# Fitting a minibinder to an isoprenyl transferase

An aspartate stands out in this binding site, a charged loop residue beside a run of helices rich in leucine and phenylalanine. The target is an isoprenyl transferase from Planctomycetota, and the binder has 67 residues: two helices, a connecting loop and a tail.

Target: MTLTHAKPHVHVRAVGLDPTRMPRHVAIIMDGNGRWAKARTWDRTRGHQQGAEVVRTITTESVKLGIDRLTLFAFSSENWIRPQHEIDFLMLLLDQFLVGELPTLMENDVRLEAIGSLHRLPANVRATLDHTLSATADNRTMVLSLALSYGGRDELTDACRAIATEVAAGRIAPHEITQETIQAHLYAPRAEDVDLVIRTAGEQRLSNFLPWQATYAEYVSVEALWPDFGVAPYHAALAEFQTRERRFGGV

Starting binder: MTKEETLKKVEKEYKELAKKHLEYVKKNGFKEYYEEFIGFLYEEMRDIYLNALWEVLSEEGFDYSIF

In silico complex, binder last:
Amino acid sequence: MTLTHAKPHVHVRAVGLDPTRMPRHVAIIMDGNGRWAKARTWDRTRGHQQGAEVVRTITTESVKLGIDRLTLFAFSSENWIRPQHEIDFLMLLLDQFLVGELPTLMENDVRLEAIGSLHRLPANVRATLDHTLSATADNRTMVLSLALSYGGRDELTDACRAIATEVAAGRIAPHEITQETIQAHLYAPRAEDVDLVIRTAGEQRLSNFLPWQATYAEYVSVEALWPDFGVAPYHAALAEFQTRERRFGGV
Amino acid sequence: MTKEETLKKVEKEYKELAKKHLEYVKKNGFKEYYEEFIGFLYEEMRDIYLNALWEVLSEEGFDYSIF
């Protein structure tokens, strides 16, 4: 346990939020890196790693606020159609993040998880990912989940295929299939449903991100581009979440 | 030449160099560029070339959600 994270409710109140109305699972679509890069001038000092610094800042703040799970949409399954040199550069950024973030994850008692078609990742990136997954496996304060090679439609397709295999083997009868059956075959079957989805860069779409898990989530669109995101806009999105009434299947 | 004109000229030359690095990457692959061309530079110098490449890729429409 770190000294700064012993009492989340104290921190929540200190930053002007209500500790009884915090989301347990926050999911973020980190949008705007390209627009931010394109808008820069020669004499700016921030570079290609700025988005990773924002991830570190938001991860640390989420631990202090007592968030149980933070899921980040880092690489969509649709990104594989990009030119190979772009994919390779993105894989360098991912590898650098995984190597560089491990001390922060350990200091804050954060367990790393990953969801998606992970077998598609390059072997060197997969090895780095597996190392960080293993190194953080016993951490308990918060889960940081990276959606890598992830598509929500692919996840549901994979679940359907797995269920069909169980049926063909006689382990499940068709009439026994329920919503819980589908949940049990998702990439992270024990993960809580998403309470809050944040998307940066002013976009108001889910873009194939967690369509099953975010069915009842509150959605907050933030104008800041991801590299300009930070603690203050994060607190503002949480405050907006707290103004919403939570309705699960009813009025 | 004014300060503003000088800065614009420097920016143009920087971008032209960045495009040459991108052409190298397209021809030889990013891994070879990183390992063979910039891999033994001081970290700060390597970041300068990676930032240059990143900027010209972004001008070509490169956009991403990864860090």
């Amino acid at each position: 346990m770190t000294l700064t994270h012993a009492k989340p409710h104290v921190h929540v109140r200190a930053v002007g939020l209500d500790p009884t109305r915090m989301p347990r699972h926050v999911a973020i679509i980190m949008d705007g890196n390209g627009r931010w890069a394109k808008a820069r001038t020669w004499d700016r000092t921030r570079g290609h790693q700025q988005g990773a610094e924002v991830v570190r800042t938001i991860t640390t703040e989420s631990v202090k606020l007592g968030i149980d799970r933070l899921t980040l949409f880092a690489f969509s399954s649709e990104n594989w159609i990009r030119p190979q040199h772009e994919i390779d550069f993105l894989m360098l950024l991912l590898d650098q993040f995984l190597v560089g973030e491990l001390p922060t994850l350990m200091e804050n008692d954060v367990r790393l998880e990953a969801i998606g078609s992970l077998h598609r990742l390059p072997a060197n990136v997969r090895a780095t990912l597996d190392h960080t997954l293993s190194a953080t496996a016993d951490n308990r304060t918060m889960v940081l989940s990276l959606a890598l090679s992830y598509g929500g439609r692919d996840e549901l397709t994979d679940a359907c295929r797995a269920i069909a295999t169980e049926v063909a083997a006689g382990r499940i009868a068709p009439h026994e299939i329920t919503q819980e059956t589908i949940q049990a075959h998702l990439y992270a079957p024990r993960a809580e449903d998403v309470d809050l989805v944040i998307r940066t860069a002013g976009e108001q779409r889910l873009s194939n991100f967690l369509p099953w898990q975010a069915t009842y989530a509150e959605y907050v669109s933030v104008e800041a581009l991801w590299p300009d995101f930070g603690v203050a806009p994060y607190h503002a999105a949480l405050a907006e979440f707290q103004t919403r009434e939570r309705r699960f299947g009813g009025v | 030449m004014t300060k503003e004109e000088t800065l614009k000229k420097v920016e143009k030359e920087y971008k032209e160099l960045a495009k040459k690095h991108l052409e190298y990457v397209k021809k030889n692959g990013f891994k070879e560029y990183y390992e063979e061309f910039i891999g033994f530079l001081y970290e700060e110098m390597r970041d300068i070339y990676l930032n240059a490449l990143w900027e010209v890729l972004s001008e070509e429409g490169f956009d991403y959600s990864i860090f």

That aspartate is target D31, and the binder's tail lies next to it. Every structure and binding effect here is a computer prediction rather than a measurement. Each variant is built on the best design so far and compared with it, and mutations always refer to the binder.

## The two helices and the tail

What does L50K+E55K do in helix 2?

Result: It is predicted to impair binding, and no reliable pose emerges. Binder L50 lay against target H48, F89 and L92, while binder E55 only grazed target R40. A charge probably suits that greasy patch poorly, though the two mutations cannot be separated.

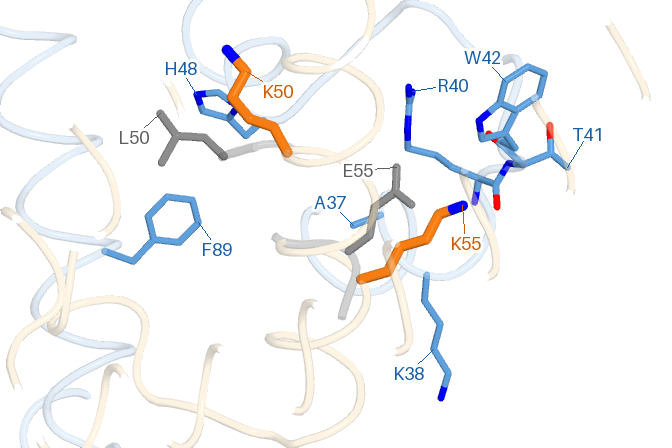
L50K+E55K is overlaid on the earlier pose near target R40, H48 and F89, with old side chains gray, new ones orange and target residues blue. Dashes in these pictures mark polar contacts in a single prediction; some don't hold up in repeat predictions, and the text doesn't count them.

How about E11Y+D63L, in helix 1 and the tail?

Result: The variant is expected to be a weaker binder and cannot be placed with confidence. Binder E11 rested on target W42. Binder D63 sat near the like charge of target D31 but also hydrogen-bonded to the backbone of target G34, which a leucine side chain cannot do.

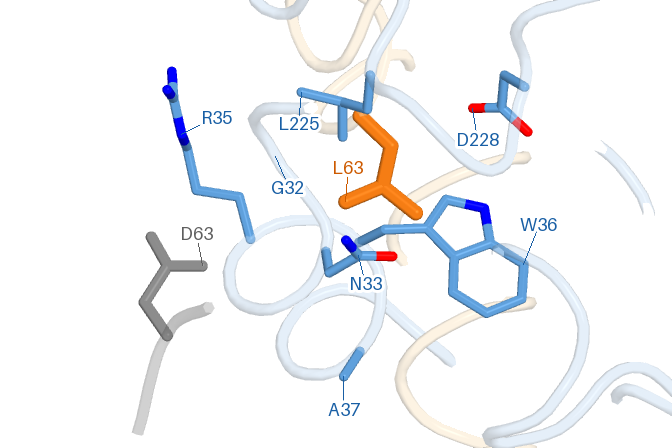
D63L is overlaid on the earlier pose near target G32, N33 and R35.

What happens when Y34W+F62Y enlarges rings in the loop and tail?

Result: The pair is predicted to destabilize the complex, leaving its pose uncertain. Binder Y34 touched target L92, and binder F62 nestled against target E86, F89 and L90. Either larger side chain may fit less well.

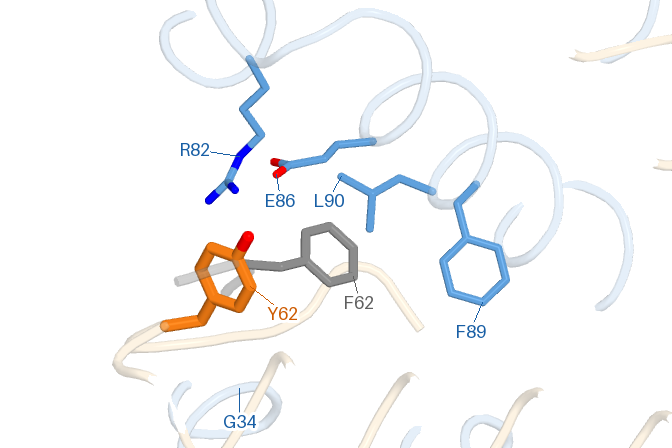
F62Y is overlaid on the earlier pose beside target E86, F89 and L90.

Does R46Q, which removes a charge from helix 2, matter?

Result: It is predicted to be damaging, with no dependable pose. Binder R46 has no steady partner in the starting design, so the contacts do not explain this.

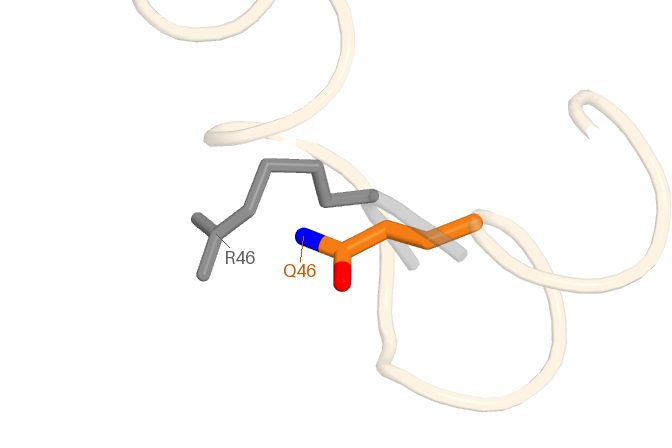
R46Q is overlaid on the earlier pose, with no target residue near enough to draw.

What about E11F+Y64E, in helix 1 and the tail?

Result: Binding is predicted to be impaired, and the pose is unresolved. Binder E11 leaned on target W42, and binder Y64 on target N33, L90 and L93. Glutamate is plausibly a poor neighbor for those leucines, but either mutation could be responsible.

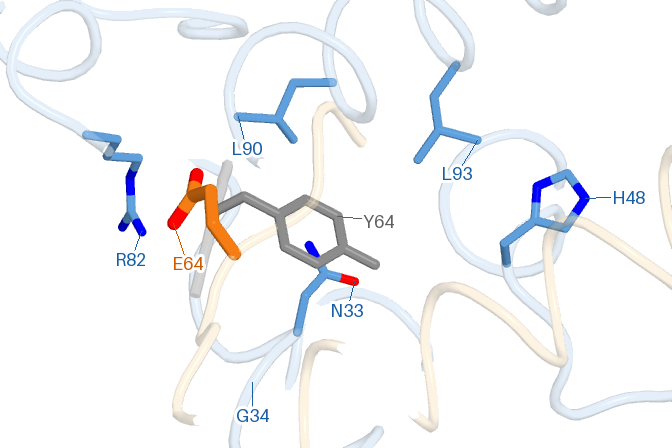
Y64E is shown with target N33, L90 and L93.

## Helix 1 and the connecting loop

What does A18E+F30M do, with one mutation in each segment?

Result: It is predicted to stabilize the complex greatly and becomes the best design so far. The pose shifts. Binder position 18, previously without a steady partner, now meets target N124. Where binder F30 lay on target D88, F89 and L92, the flexible methionine lies on target H131.

Elsewhere, binder E11 gains a hydrogen bond to target H85, and binder Y34 leaves target L92. The benefit may come from this new seating as a whole, and neither mutation can take sole credit.

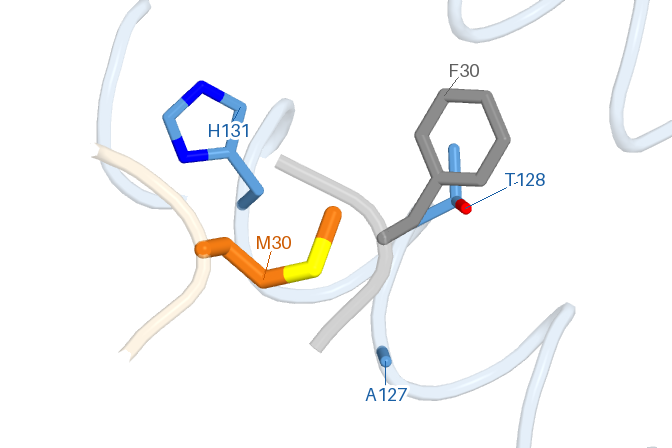
F30M is shown near target A127, T128 and H131, with the old binder overlaid on the new pose.

## Along helix 2

How does swapping one ring for another with Y42H fare?

Result: It is predicted to be tolerated, with no clear gain, and is not kept. Both rings hydrogen-bond to target N124, which may explain the tie.

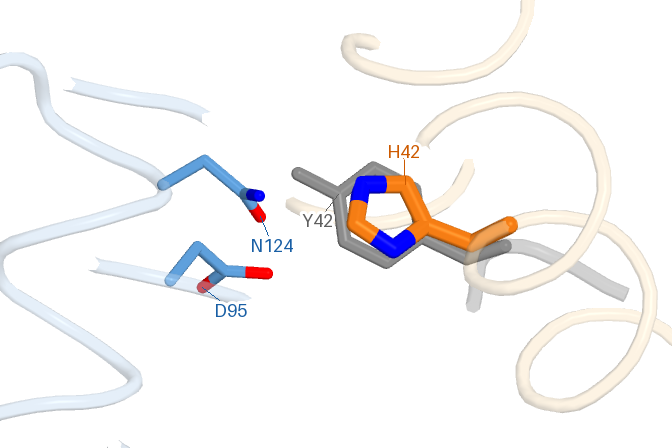
Y42H is shown with target D95 and N124.

What if E11T+D47Q removes an acid from each helix?

Result: A weaker binder is expected. Binder T11 escapes the like charge of target D88 but loses the hydrogen bond to target H85. Binder D47 hydrogen-bonded to target Q96, whereas glutamine merely brushes target H48, Q49 and Q96. Either lost bond could matter.

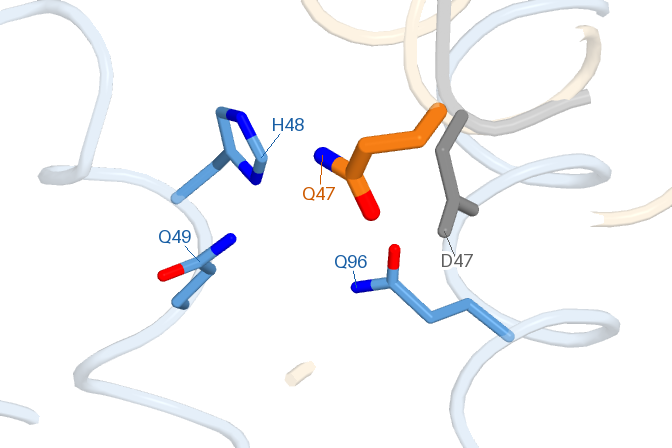
D47Q is shown with target H48, Q49 and Q96.

What is the effect of trimming one carbon with L53V?

Result: It is predicted to impair binding severely. Binder L53 spans target H85, D88 and F89, while valine reaches only the phenylalanine. Shorter reach is a likely cause, and valine's lower preference for helices may add to it.

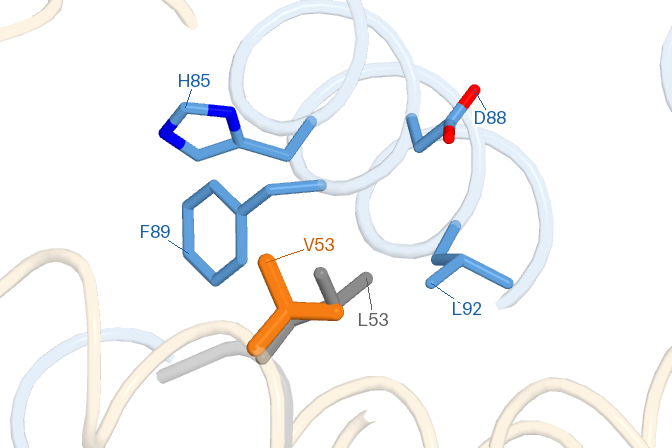
L53V is shown with target H85, D88 and F89.

What does R46H do?

Result: The mutation is predicted to destabilize the complex. In the shifted pose, binder R46 lies along target L92, D95 and Q96 and forms a salt bridge with that aspartate. Histidine keeps the first two contacts and hydrogen-bonds to the backbone of target L92, but this apparently cannot replace arginine's charge and reach.

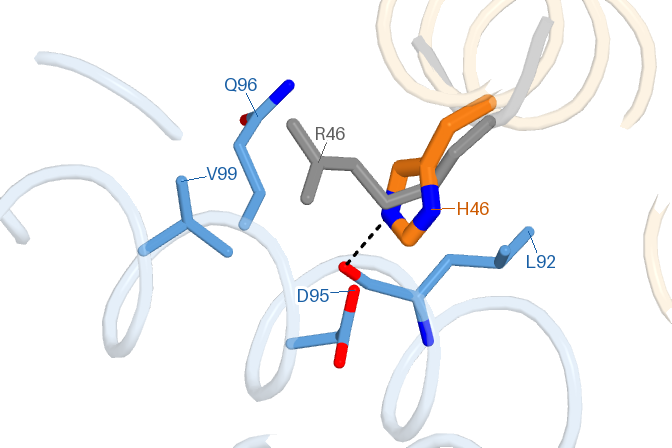
R46H is shown with target L92, D95 and Q96.

How does E18A+E60N fare, with one mutation in each helix?

Result: It is predicted to be very damaging, and no trustworthy pose remains. Binder E18 touched target N124, while binder E60 had no steady partner. That points toward the return to alanine, although E60N is never tested alone.

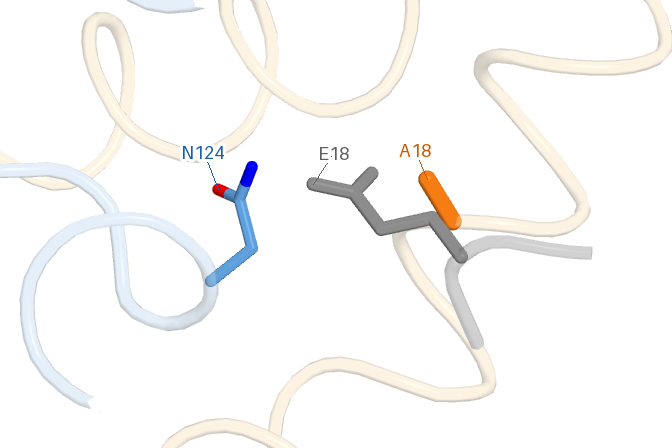
E18A is overlaid on the earlier pose beside target N124.

What happens when E43Y exchanges an acid for a ring?

Result: It is predicted to improve binding and joins A18E+F30M in the best design so far. Glutamate only skimmed target V99, whereas tyrosine rests against it and hydrogen-bonds to target T128. A ring tipped with a hydroxyl seems well matched to this partly greasy, partly polar surface. Binder Y33 also gains contacts with both residues.

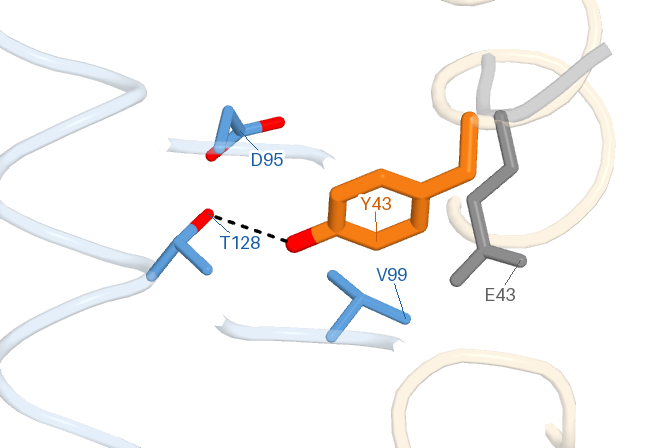
E43Y is shown with target D95, V99 and T128.

## Helix edges, loop and tail

What does K15Y+N51D do across the two helices?

Result: It is predicted to leave binding about the same and is not carried forward. Binder K15 had no steady partner, and tyrosine just grazes target D88. Binder position 51 hardly reaches target H48 with either side chain, so both positions appear peripheral.

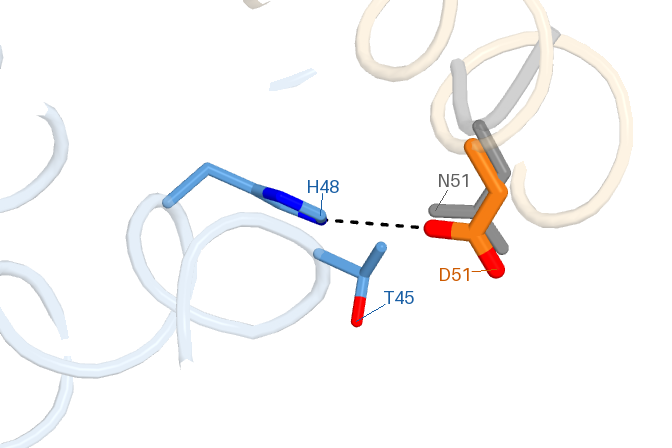
N51D is shown with target T45 and H48.

And Y33D, in the connecting loop?

Result: This variant is expected to be a weaker binder. Binder Y33 sat against target V99, L102, T128 and H131 and hydrogen-bonded to target T128 and T132. Aspartate holds none of these contacts, probably because it is too short and polar.

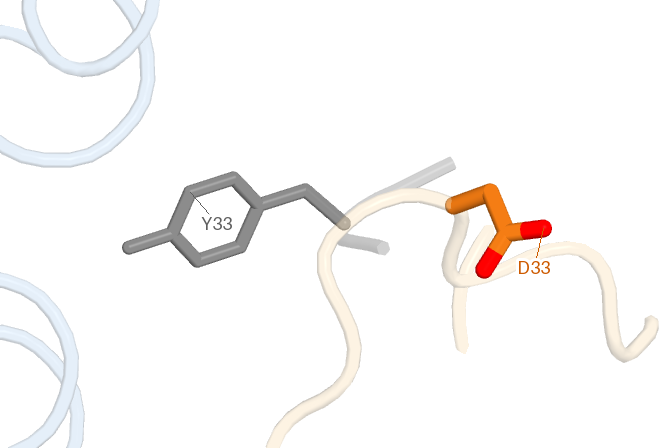
Y33D is shown with the old binder overlaid on the new pose and no target residue near enough to draw.

What if Y43K+Y64R puts positive charges in helix 2 and the tail?

Result: The pair is predicted to destabilize the complex sharply. Binder K43 still touches target V99 but loses the bond to target T128. Binder R64 gives up tyrosine's contacts, including target F89, L90 and L93, and sits near target R82 and R199. Repulsion and lost packing plausibly both contribute.

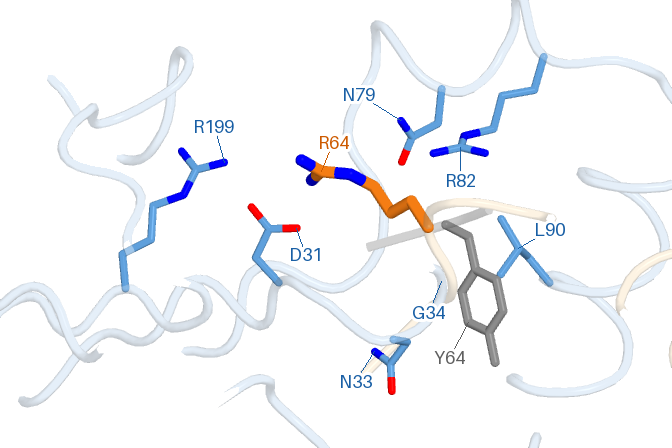
Y64R is shown with target R82, L90 and R199.

How does L41G+N51D fare in helix 2?

Result: It is predicted to be tolerated, with little net change, and is not kept. Binder position 41 has no steady target contact before or after. Binder N51 brushed target H48, and aspartate adds only a light touch on target T45.

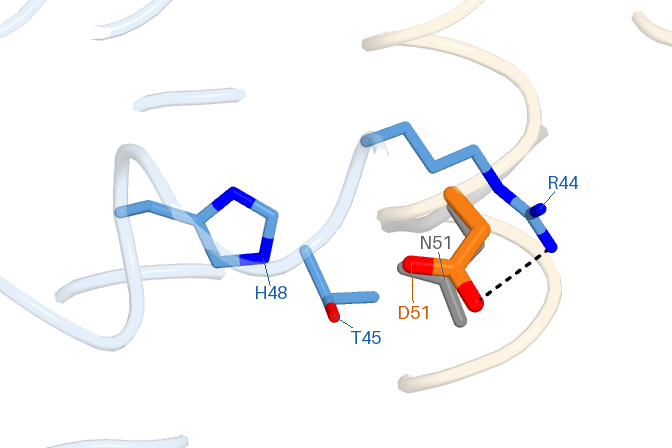
N51D is shown with target R44, T45 and H48.

## The whole interface

The best design overall carries A18E+F30M+E43Y. It is expected to be a far stronger binder than the start, and its interface is modelled with confidence.

Final binder: MTKEETLKKVEKEYKELEKKHLEYVKKNGMKEYYEEFIGFLYYEMRDIYLNALWEVLSEEGFDYSIF

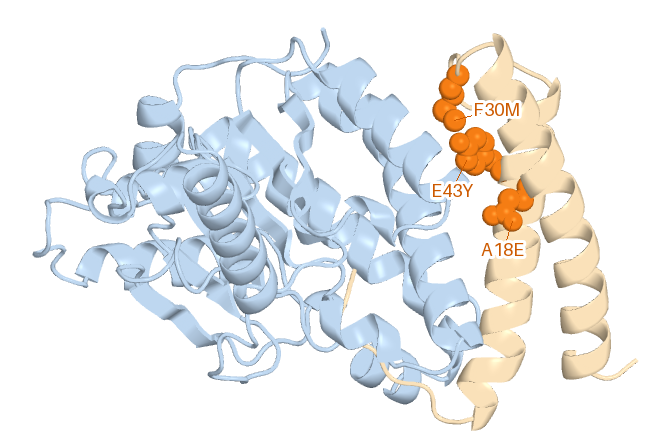
The final complex shows the target in pale blue, the binder in pale orange and side chains changed from the start as orange spheres.

The predictions favor a broad hydrophobic face on helix 2, with binder L50, L53, W54 and L57 gathered around target F89. In the tail, binder F62, Y64, I66 and F67 extend that packing toward target L90, L93 and F97, while binder S65 hydrogen-bonds to target D31. Several of these roles rest on modelled contacts alone.

Near target V99 and T128, the predictions favor tyrosines at binder positions 33 and 43, where they both pack and hydrogen-bond. They also favor binder R46 opposite target D95, and binder E18 and M30 kept together. Binder E11 and D47 may add useful hydrogen bonds, while binder positions 15, 41, 42 and 51 accept the substitutions tried.

The clearest things to avoid are shortening binder L53, replacing binder R46 and trading binder Y33 for a small acid. Paired mutations also suggest keeping charges out of binder positions 50 and 64, where the modelled target surface suits large side chains that pack against its leucines.